Editing a nanobody against a PadR-family transcription regulator

The target was the transcription regulator PadR N-terminal domain-containing protein from Lactobacillaceae.

Target sequence: MKIKIPNLVLEAVVLQTLSEEELYGYVITKKIQEVIPISDSTTYPILRRLEQKGFVTTRSAIFDERTRKYYQLTKEGEAQLADAKKEWQTFVEQVNGILGE

Starting nanobody, numbered sequentially along the chain: EVQLVESGGGLVQAGGSLRLFCAASGFTIDNVDMAWLRQAPGKRREWVALIEDDDRPAYAKSVKDRFTISRDNAKNTVSLQMNSLKPEDTAIYFCAKIDFEDDGYTESWGQGTQVTVSS

The two are predicted to dock like this:
Amino acid sequence: MKIKIPNLVLEAVVLQTLSEEELYGYVITKKIQEVIPISDSTTYPILRRLEQKGFVTTRSAIFDERTRKYYQLTKEGEAQLADAKKEWQTFVEQVNGILGE
Amino acid sequence: EVQLVESGGGLVQAGGSLRLFCAASGFTIDNVDMAWLRQAPGKRREWVALIEDDDRPAYAKSVKDRFTISRDNAKNTVSLQMNSLKPEDTAIYFCAKIDFEDDGYTESWGQGTQVTVSS
Repeated sequence: MKIKIPNLVLEAVVLQTLSEEELYGYVITKKIQEVIPISDSTTYPILRRLEQKGFVTTRSAIFDERTRKYYQLTKEGEAQLADAKKEWQTFVEQVNGILGE
Repeated sequence: EVQLVESGGGLVQAGGSLRLFCAASGFTIDNVDMAWLRQAPGKRREWVALIEDDDRPAYAKSVKDRFTISRDNAKNTVSLQMNSLKPEDTAIYFCAKIDFEDDGYTESWGQGTQVTVSS
């Protein structure tokens, strides 16, 4: 892909994967990779930032001394996702208006 | 050492079914997350399904409602029941052990088993 994906769009894509259920980084990564060719490590910094901003919350599951960190969308995260979708639609409409699409 | 041996692949008509098996040695599967991956010729390896150590499954969108992952802890095996097979399901299927870190993971997979779906 020659077009770099904006951070806002990547964050929105991650938030979208959490809209129906809590997930952890492996599954989030694999679900996104079905559509967008991101690296195996791309989602982890994004998830950390989203937690710091309060858009997701975490809980840890420890089994046999392994740690699986689950992420869940907060109300603030739901609002941010909705705003990001609106911003994306406006951007697409503006660009398409010039390109003649 | 960790070893995974996949079996059960073969040639099947579109709309048919196959069941894949994964025999694990060097570890017990009852306390780990296990996955199935697949790779078609000329394409990158893609995720198919995951089963957590508490038997909670997750599926790729392309196979959801057609494939079922399960485990048999007594036999130390993981299975993938594949129904309503399509030609695009043709691939080498790999079983994987997943090791998690807070900021990453490692996949350990076997040699794979070929599934070919003819139209």

All structures and binding effects described here were computed, and none should be taken as an experimental measurement.

The first variant, A58→N in the binder's CDR2, was predicted to stabilize the complex. Alanine had only grazed target V27, whereas the longer asparagine rested against it, probably filling the space better. Elsewhere, binder E52, F100 and Y105 gained packing against target Y70, R68 and T29 respectively, while binder D53 lost its salt bridge to target R66. This variant became the parent sequence, the basis for further edits and comparisons.

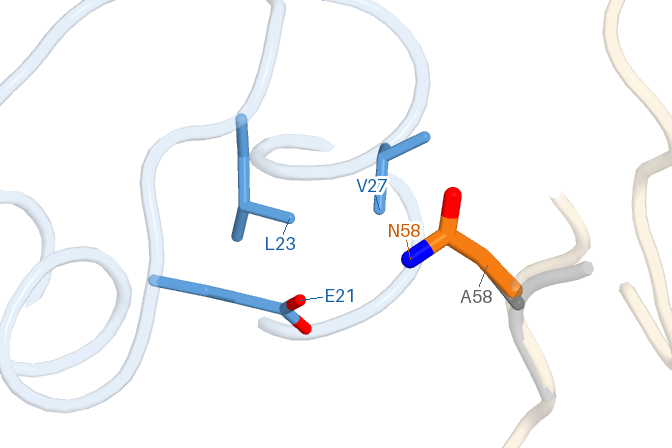
A58→N is shown with the old side chain in gray, the new one in orange, and target E21, L23 and V27 in blue. Each close-up shows one of several predicted models, with close polar atoms joined by dashes; the text goes by what most predictions agree on, which may be fewer bonds.

Combining E52→W/N58→W/Y105→M across CDR2 and CDR3 brought a large predicted loss. In the parent, binder E52 had lain against target Y24 and hydrogen-bonded to Y70, and binder N58 had met target V27. Binder Y105 had nestled among target Y26, T29, K30, D40 and Y44. The variant could not be placed reliably on the target, so its contacts were unknown, and no single edit could be blamed.

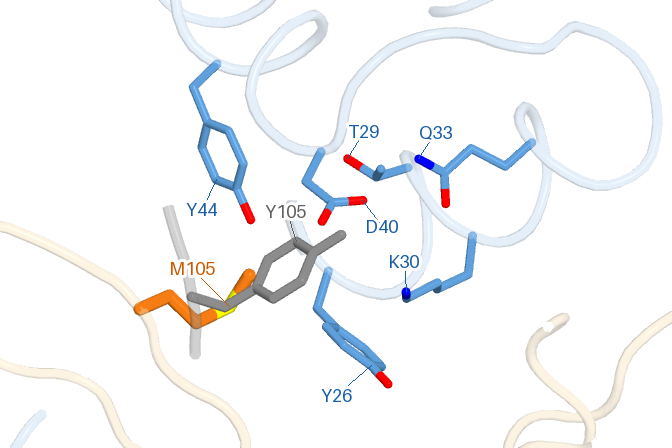
Y105→M is shown near target Y26, K30, D40 and Y44, with the variant overlaid on the parent's pose.

With Y105→V alone, the nanobody was far less likely to bind, by the model. Besides its broad packing, the tyrosine had made hydrogen bonds to target K30 and D40. No dependable arrangement emerged for the valine variant. A short, branched side chain probably could not span the surface that the ring had covered, and the parent was kept.

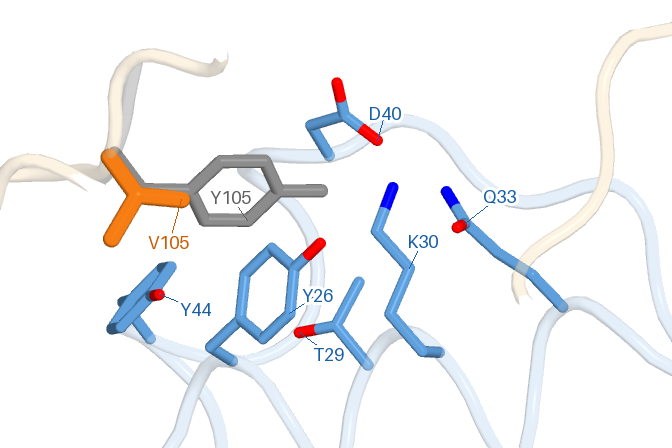
Y105→V is drawn with target Y26, T29, K30, D40 and Y44.

At the same CDR3 position, Y105→F was expected to enhance affinity. Phenylalanine gave up the hydrogen bonds but still lay against target Y26, T29, K30, D40 and Y44. That suggested the ring mattered more than the hydroxyl, whose bonds may not have repaid the cost of shedding water. The gain came even though binder E107 now sat near the similarly charged target D40. F105 was carried forward.

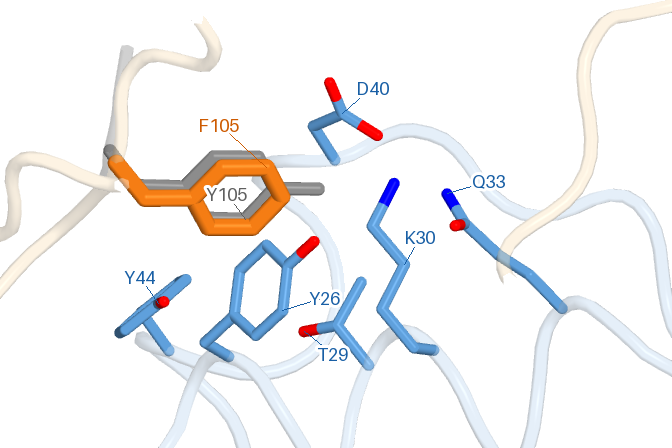
Y105→F appears among target Y26, T29, K30, D40 and Y44.

The edit F105→T came out far behind in the prediction. Of the patch that phenylalanine had covered, threonine reached only target Y26. As with valine, the likely problem was a side chain too small to bridge this largely helical part of the target. The parent retained F105.

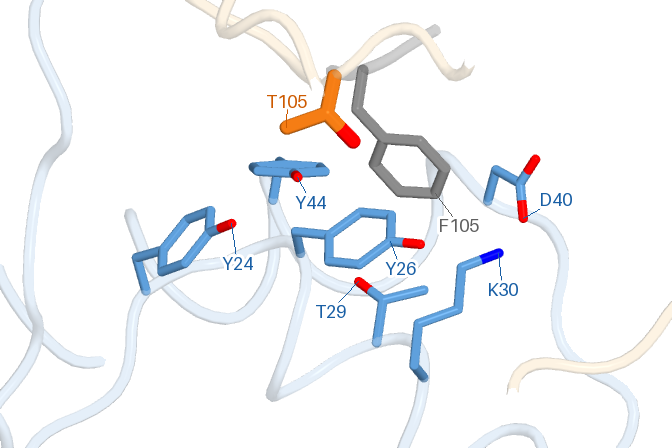
F105→T is shown with target Y24, Y26, T29, K30, D40 and Y44.

The CDR2 variant D53→S/D54→N/P57→T gave a predicted gain. Binder S53 replaced a salt bridge to target R68 with a hydrogen bond, and binder N54 settled against target F63, where aspartate had found no lasting partner. Position 57 made no consistent contact before or after, while binder R56 now lay near the positive target R59. A neutral amide may suit an aromatic neighbor better than a carboxylate does, but the edits were not tested separately. All three entered the parent sequence.

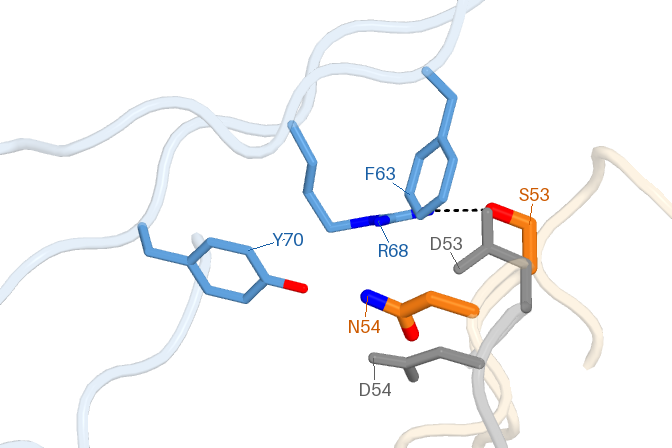
D53→S and D54→N are drawn beside target F63, R68 and Y70.

Also in CDR2, Y59→W left predicted affinity about the same. The tyrosine had been linked to target K31 by a backbone hydrogen bond. Tryptophan only brushed that lysine, but binder N58 picked up a hydrogen bond to it, perhaps compensating. The edit was not kept.

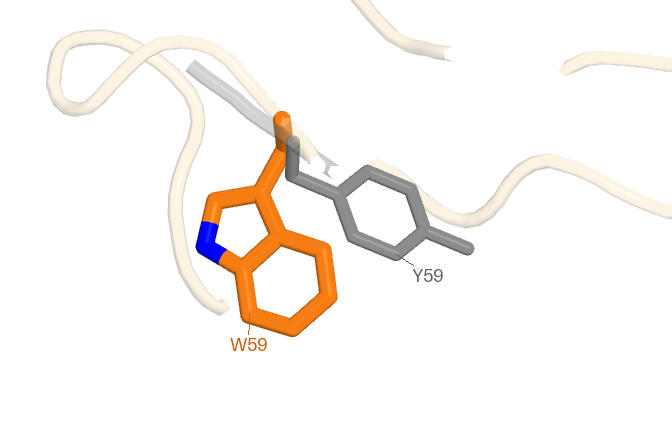
Y59→W is shown with no target residue close enough to draw.

Spread over all three CDRs, D33→K/R56→K/I98→V was predicted to destabilize the complex severely. Binder D33 had hydrogen-bonded to target Y24 and formed a salt bridge with R68, whereas lysine put a positive charge beside that arginine. Binder K56 lost the old contact with target Y70, along with the proximity to R59, and binder V98 still touched target Y26. The charge reversal was a plausible cause, although this variant could not isolate it. The parent stayed unchanged.

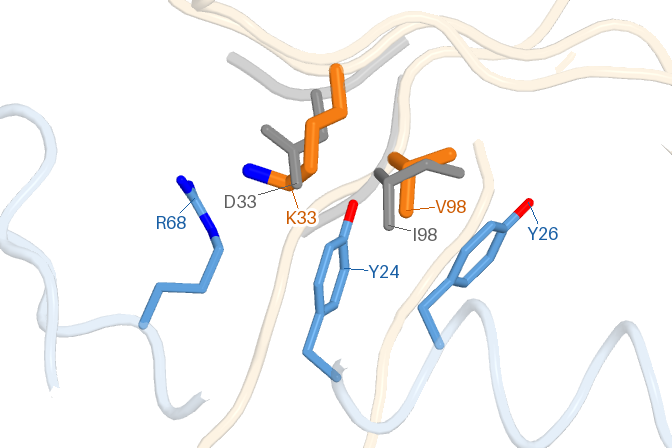
D33→K and I98→V appear with target Y24, Y26 and R68.

The single CDR1 edit D33→F was expected to reduce affinity. The new ring leaned on target Y24 and F63 but could not reproduce aspartate's hydrogen bond or salt bridge. Binder E52 also lost its salt bridge to target R68 and shifted its hydrogen bond from target Y70 to Y24. Added packing apparently did not make up for lost charge pairing around the arginine, and D33 remained.

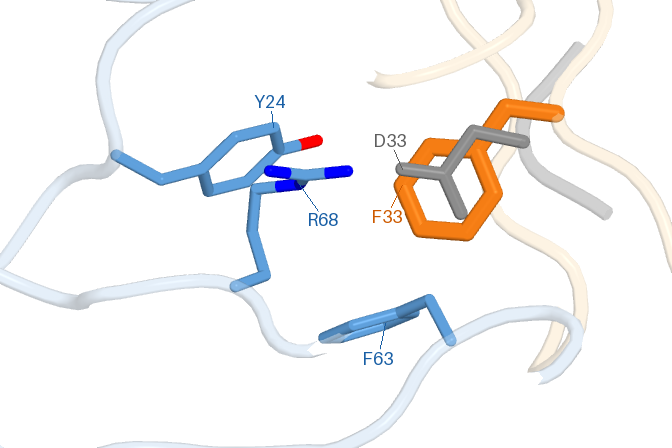
D33→F is drawn next to target Y24, F63 and R68.

In CDR3, G104→P came out behind in the prediction. Glycine had lightly touched target Y44, and proline made no persistent contact. Binder D103 gained packing with target Y44 and a salt bridge to R48, while binder K97 came near the positive target R66. These mixed changes did not clearly explain the loss, though proline may have restricted a loop shape that glycine allowed. The edit was dropped.

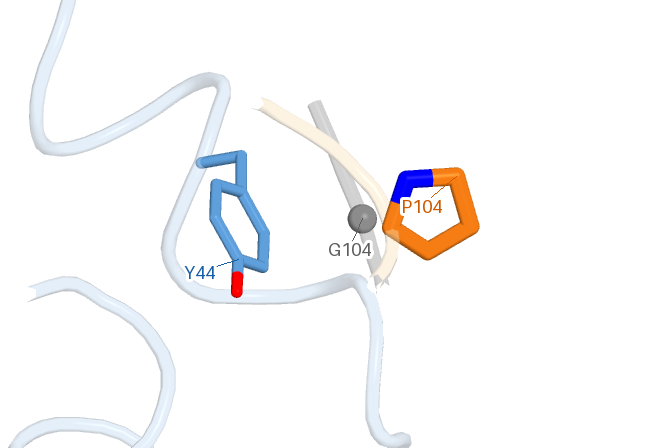
G104→P is shown alongside target Y44.

Shortening a CDR3 side chain with E107→D produced a large predicted loss. Glutamate had rested on target Y26, hydrogen-bonded to it and formed a salt bridge with target K30. Aspartate held none of these contacts, and binder S62 also lost its hydrogen bonds to target E34. Since the charge was unchanged, reach seemed to be what counted, and the parent kept E107.

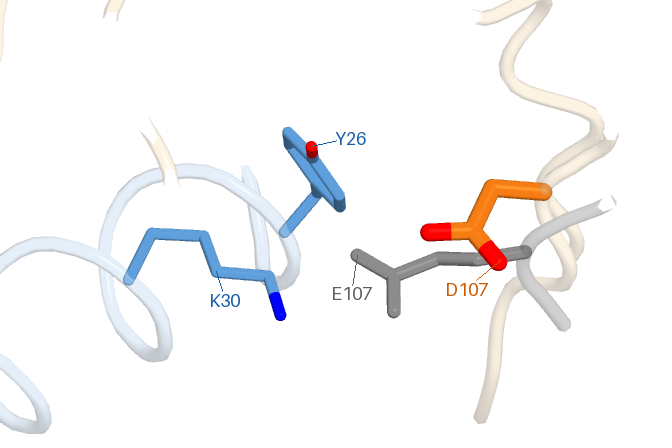
E107→D appears with target Y26 and K30.

Another CDR3 edit, I98→W, made the nanobody much less likely to bind, by the model. Isoleucine had sat against target Y26, and tryptophan reached both Y24 and Y26. However, binder W47 lost contact with target Y26, binder L50 with target Y24, and binder S62 lost its backbone bond to target E34. The bulky ring probably displaced its neighbors, and it was not carried forward.

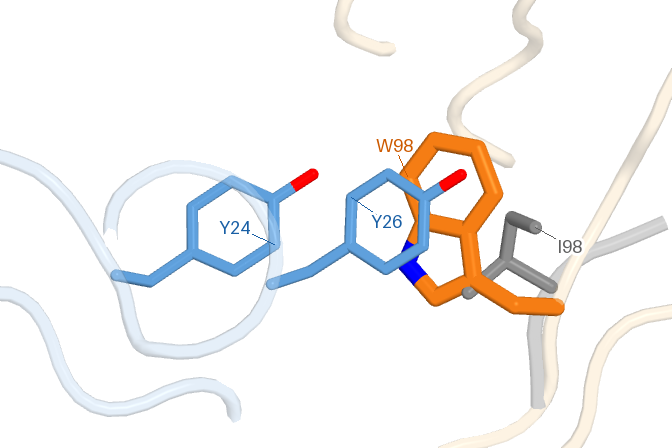
I98→W is drawn with target Y24 and Y26.

The nearby edit F100→I was roughly neutral in the prediction. Isoleucine lay against target Y24 and R68 just as phenylalanine had, and binder D103 gained a salt bridge to target R48. A nonpolar side chain without a ring appeared sufficient here, but with no clear gain the parent kept F100.

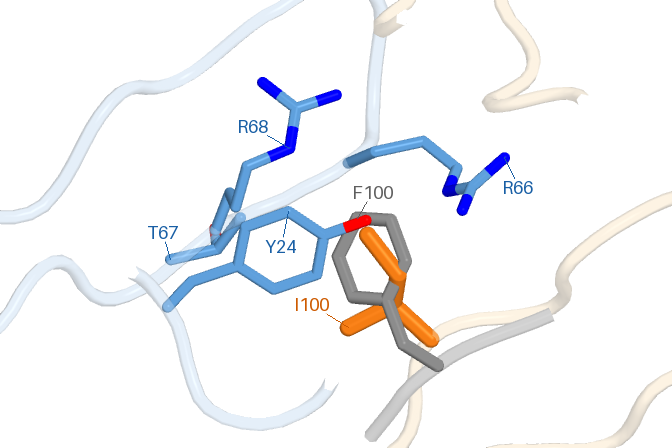
F100→I is shown near target Y24, R66, T67 and R68.

Back in CDR2, L50→Y was expected to reduce affinity sharply. Tyrosine preserved leucine's contacts with target Y24 and Y26 and added V27, yet binder S62 lost its hydrogen bonds to target E34. As at position 98, extra bulk near the target's tyrosines may have shifted the binder enough to loosen another part of the interface. Leucine stayed.

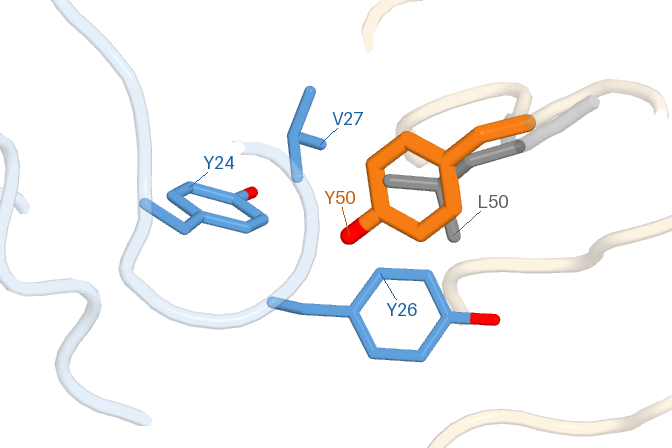
L50→Y appears beside target Y24, Y26 and V27.

With an edit in each CDR, A35→W/S53→E/F105→H fell far behind in the prediction. In the parent, binder A35 had skimmed target Y26, binder S53 had hydrogen-bonded to target R68, and binder F105 had covered the patch around target K30 and Y44. The variant yielded no trustworthy binding geometry. Crowding at 35 or a smaller, more polar ring at 105 could have contributed, but the effects were inseparable, and none of the edits was kept.

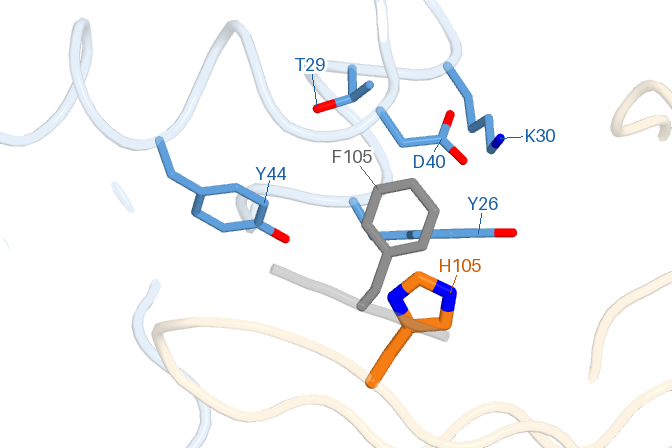
F105→H is drawn among target Y26, T29, K30, D40 and Y44.

In CDR1, N31→G made little difference to the predicted stability of the complex. Asparagine had no regular target partner in the parent, and glycine only skirted target F63 and D64, suggesting a peripheral position. The parent sequence was left as it was.

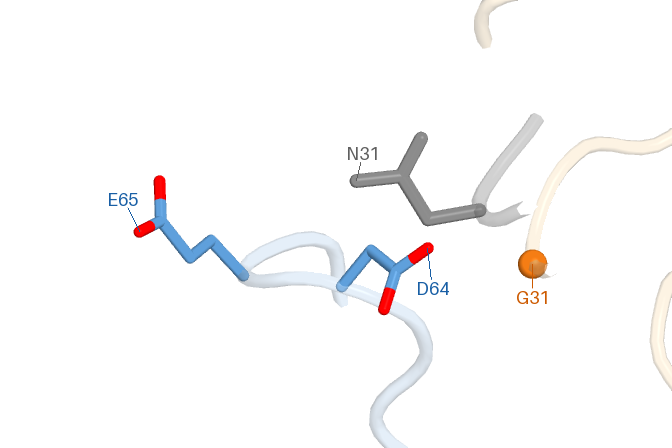
N31→G is shown with target D64 and E65.

The best design overall carried D53→S/D54→N/P57→T/A58→N/Y105→F. It came out far ahead of the starting nanobody in the prediction, with moderate confidence in its modelled interface.

Final sequence: EVQLVESGGGLVQAGGSLRLFCAASGFTIDNVDMAWLRQAPGKRREWVALIESNDRTNYAKSVKDRFTISRDNAKNTVSLQMNSLKPEDTAIYFCAKIDFEDDGFTESWGQGTQVTVSS

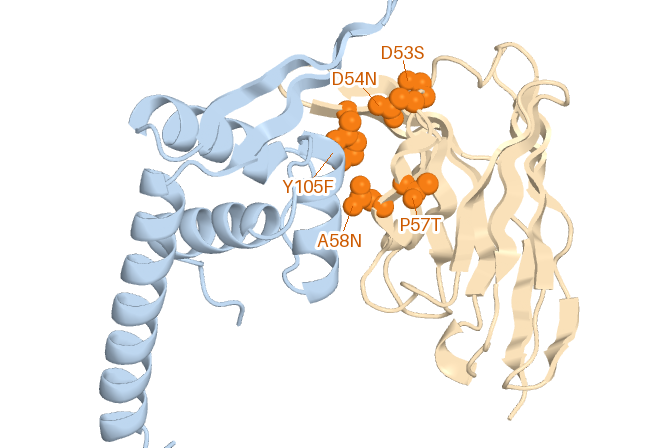
The whole final complex is shown with the target in pale blue, the binder in pale orange, and side chains that differ from the start as orange spheres.

Against this target, the predictions favored a large aromatic ring at binder position 105, with phenylalanine ahead of tyrosine, to cover target Y26, T29, K30, D40 and Y44. They favored glutamate at binder 107, long enough to reach target Y26 and K30, and medium-sized nonpolar residues, binder L50 and I98, against the target's Y24 and Y26 patch. Target R68 was paired with the acidic binder residues D33 and E52, although only D33 was edited alone. In CDR2, asparagine was preferred to alanine at 58, and S53, N54 and T57 were favored as a group. The unedited framework contributed too, with binder W47 against target Y26, K30 and K31, and binder K61 and S62 bonded to target E34.

The predictions tolerated the substitutions tried at binder positions 31, 59 and 100. They disfavored small side chains at 105, a shorter acid at 107, loss of the acid at 33, proline at 104, and bulky aromatics at 50 or 98, even when those rings touched more of the target.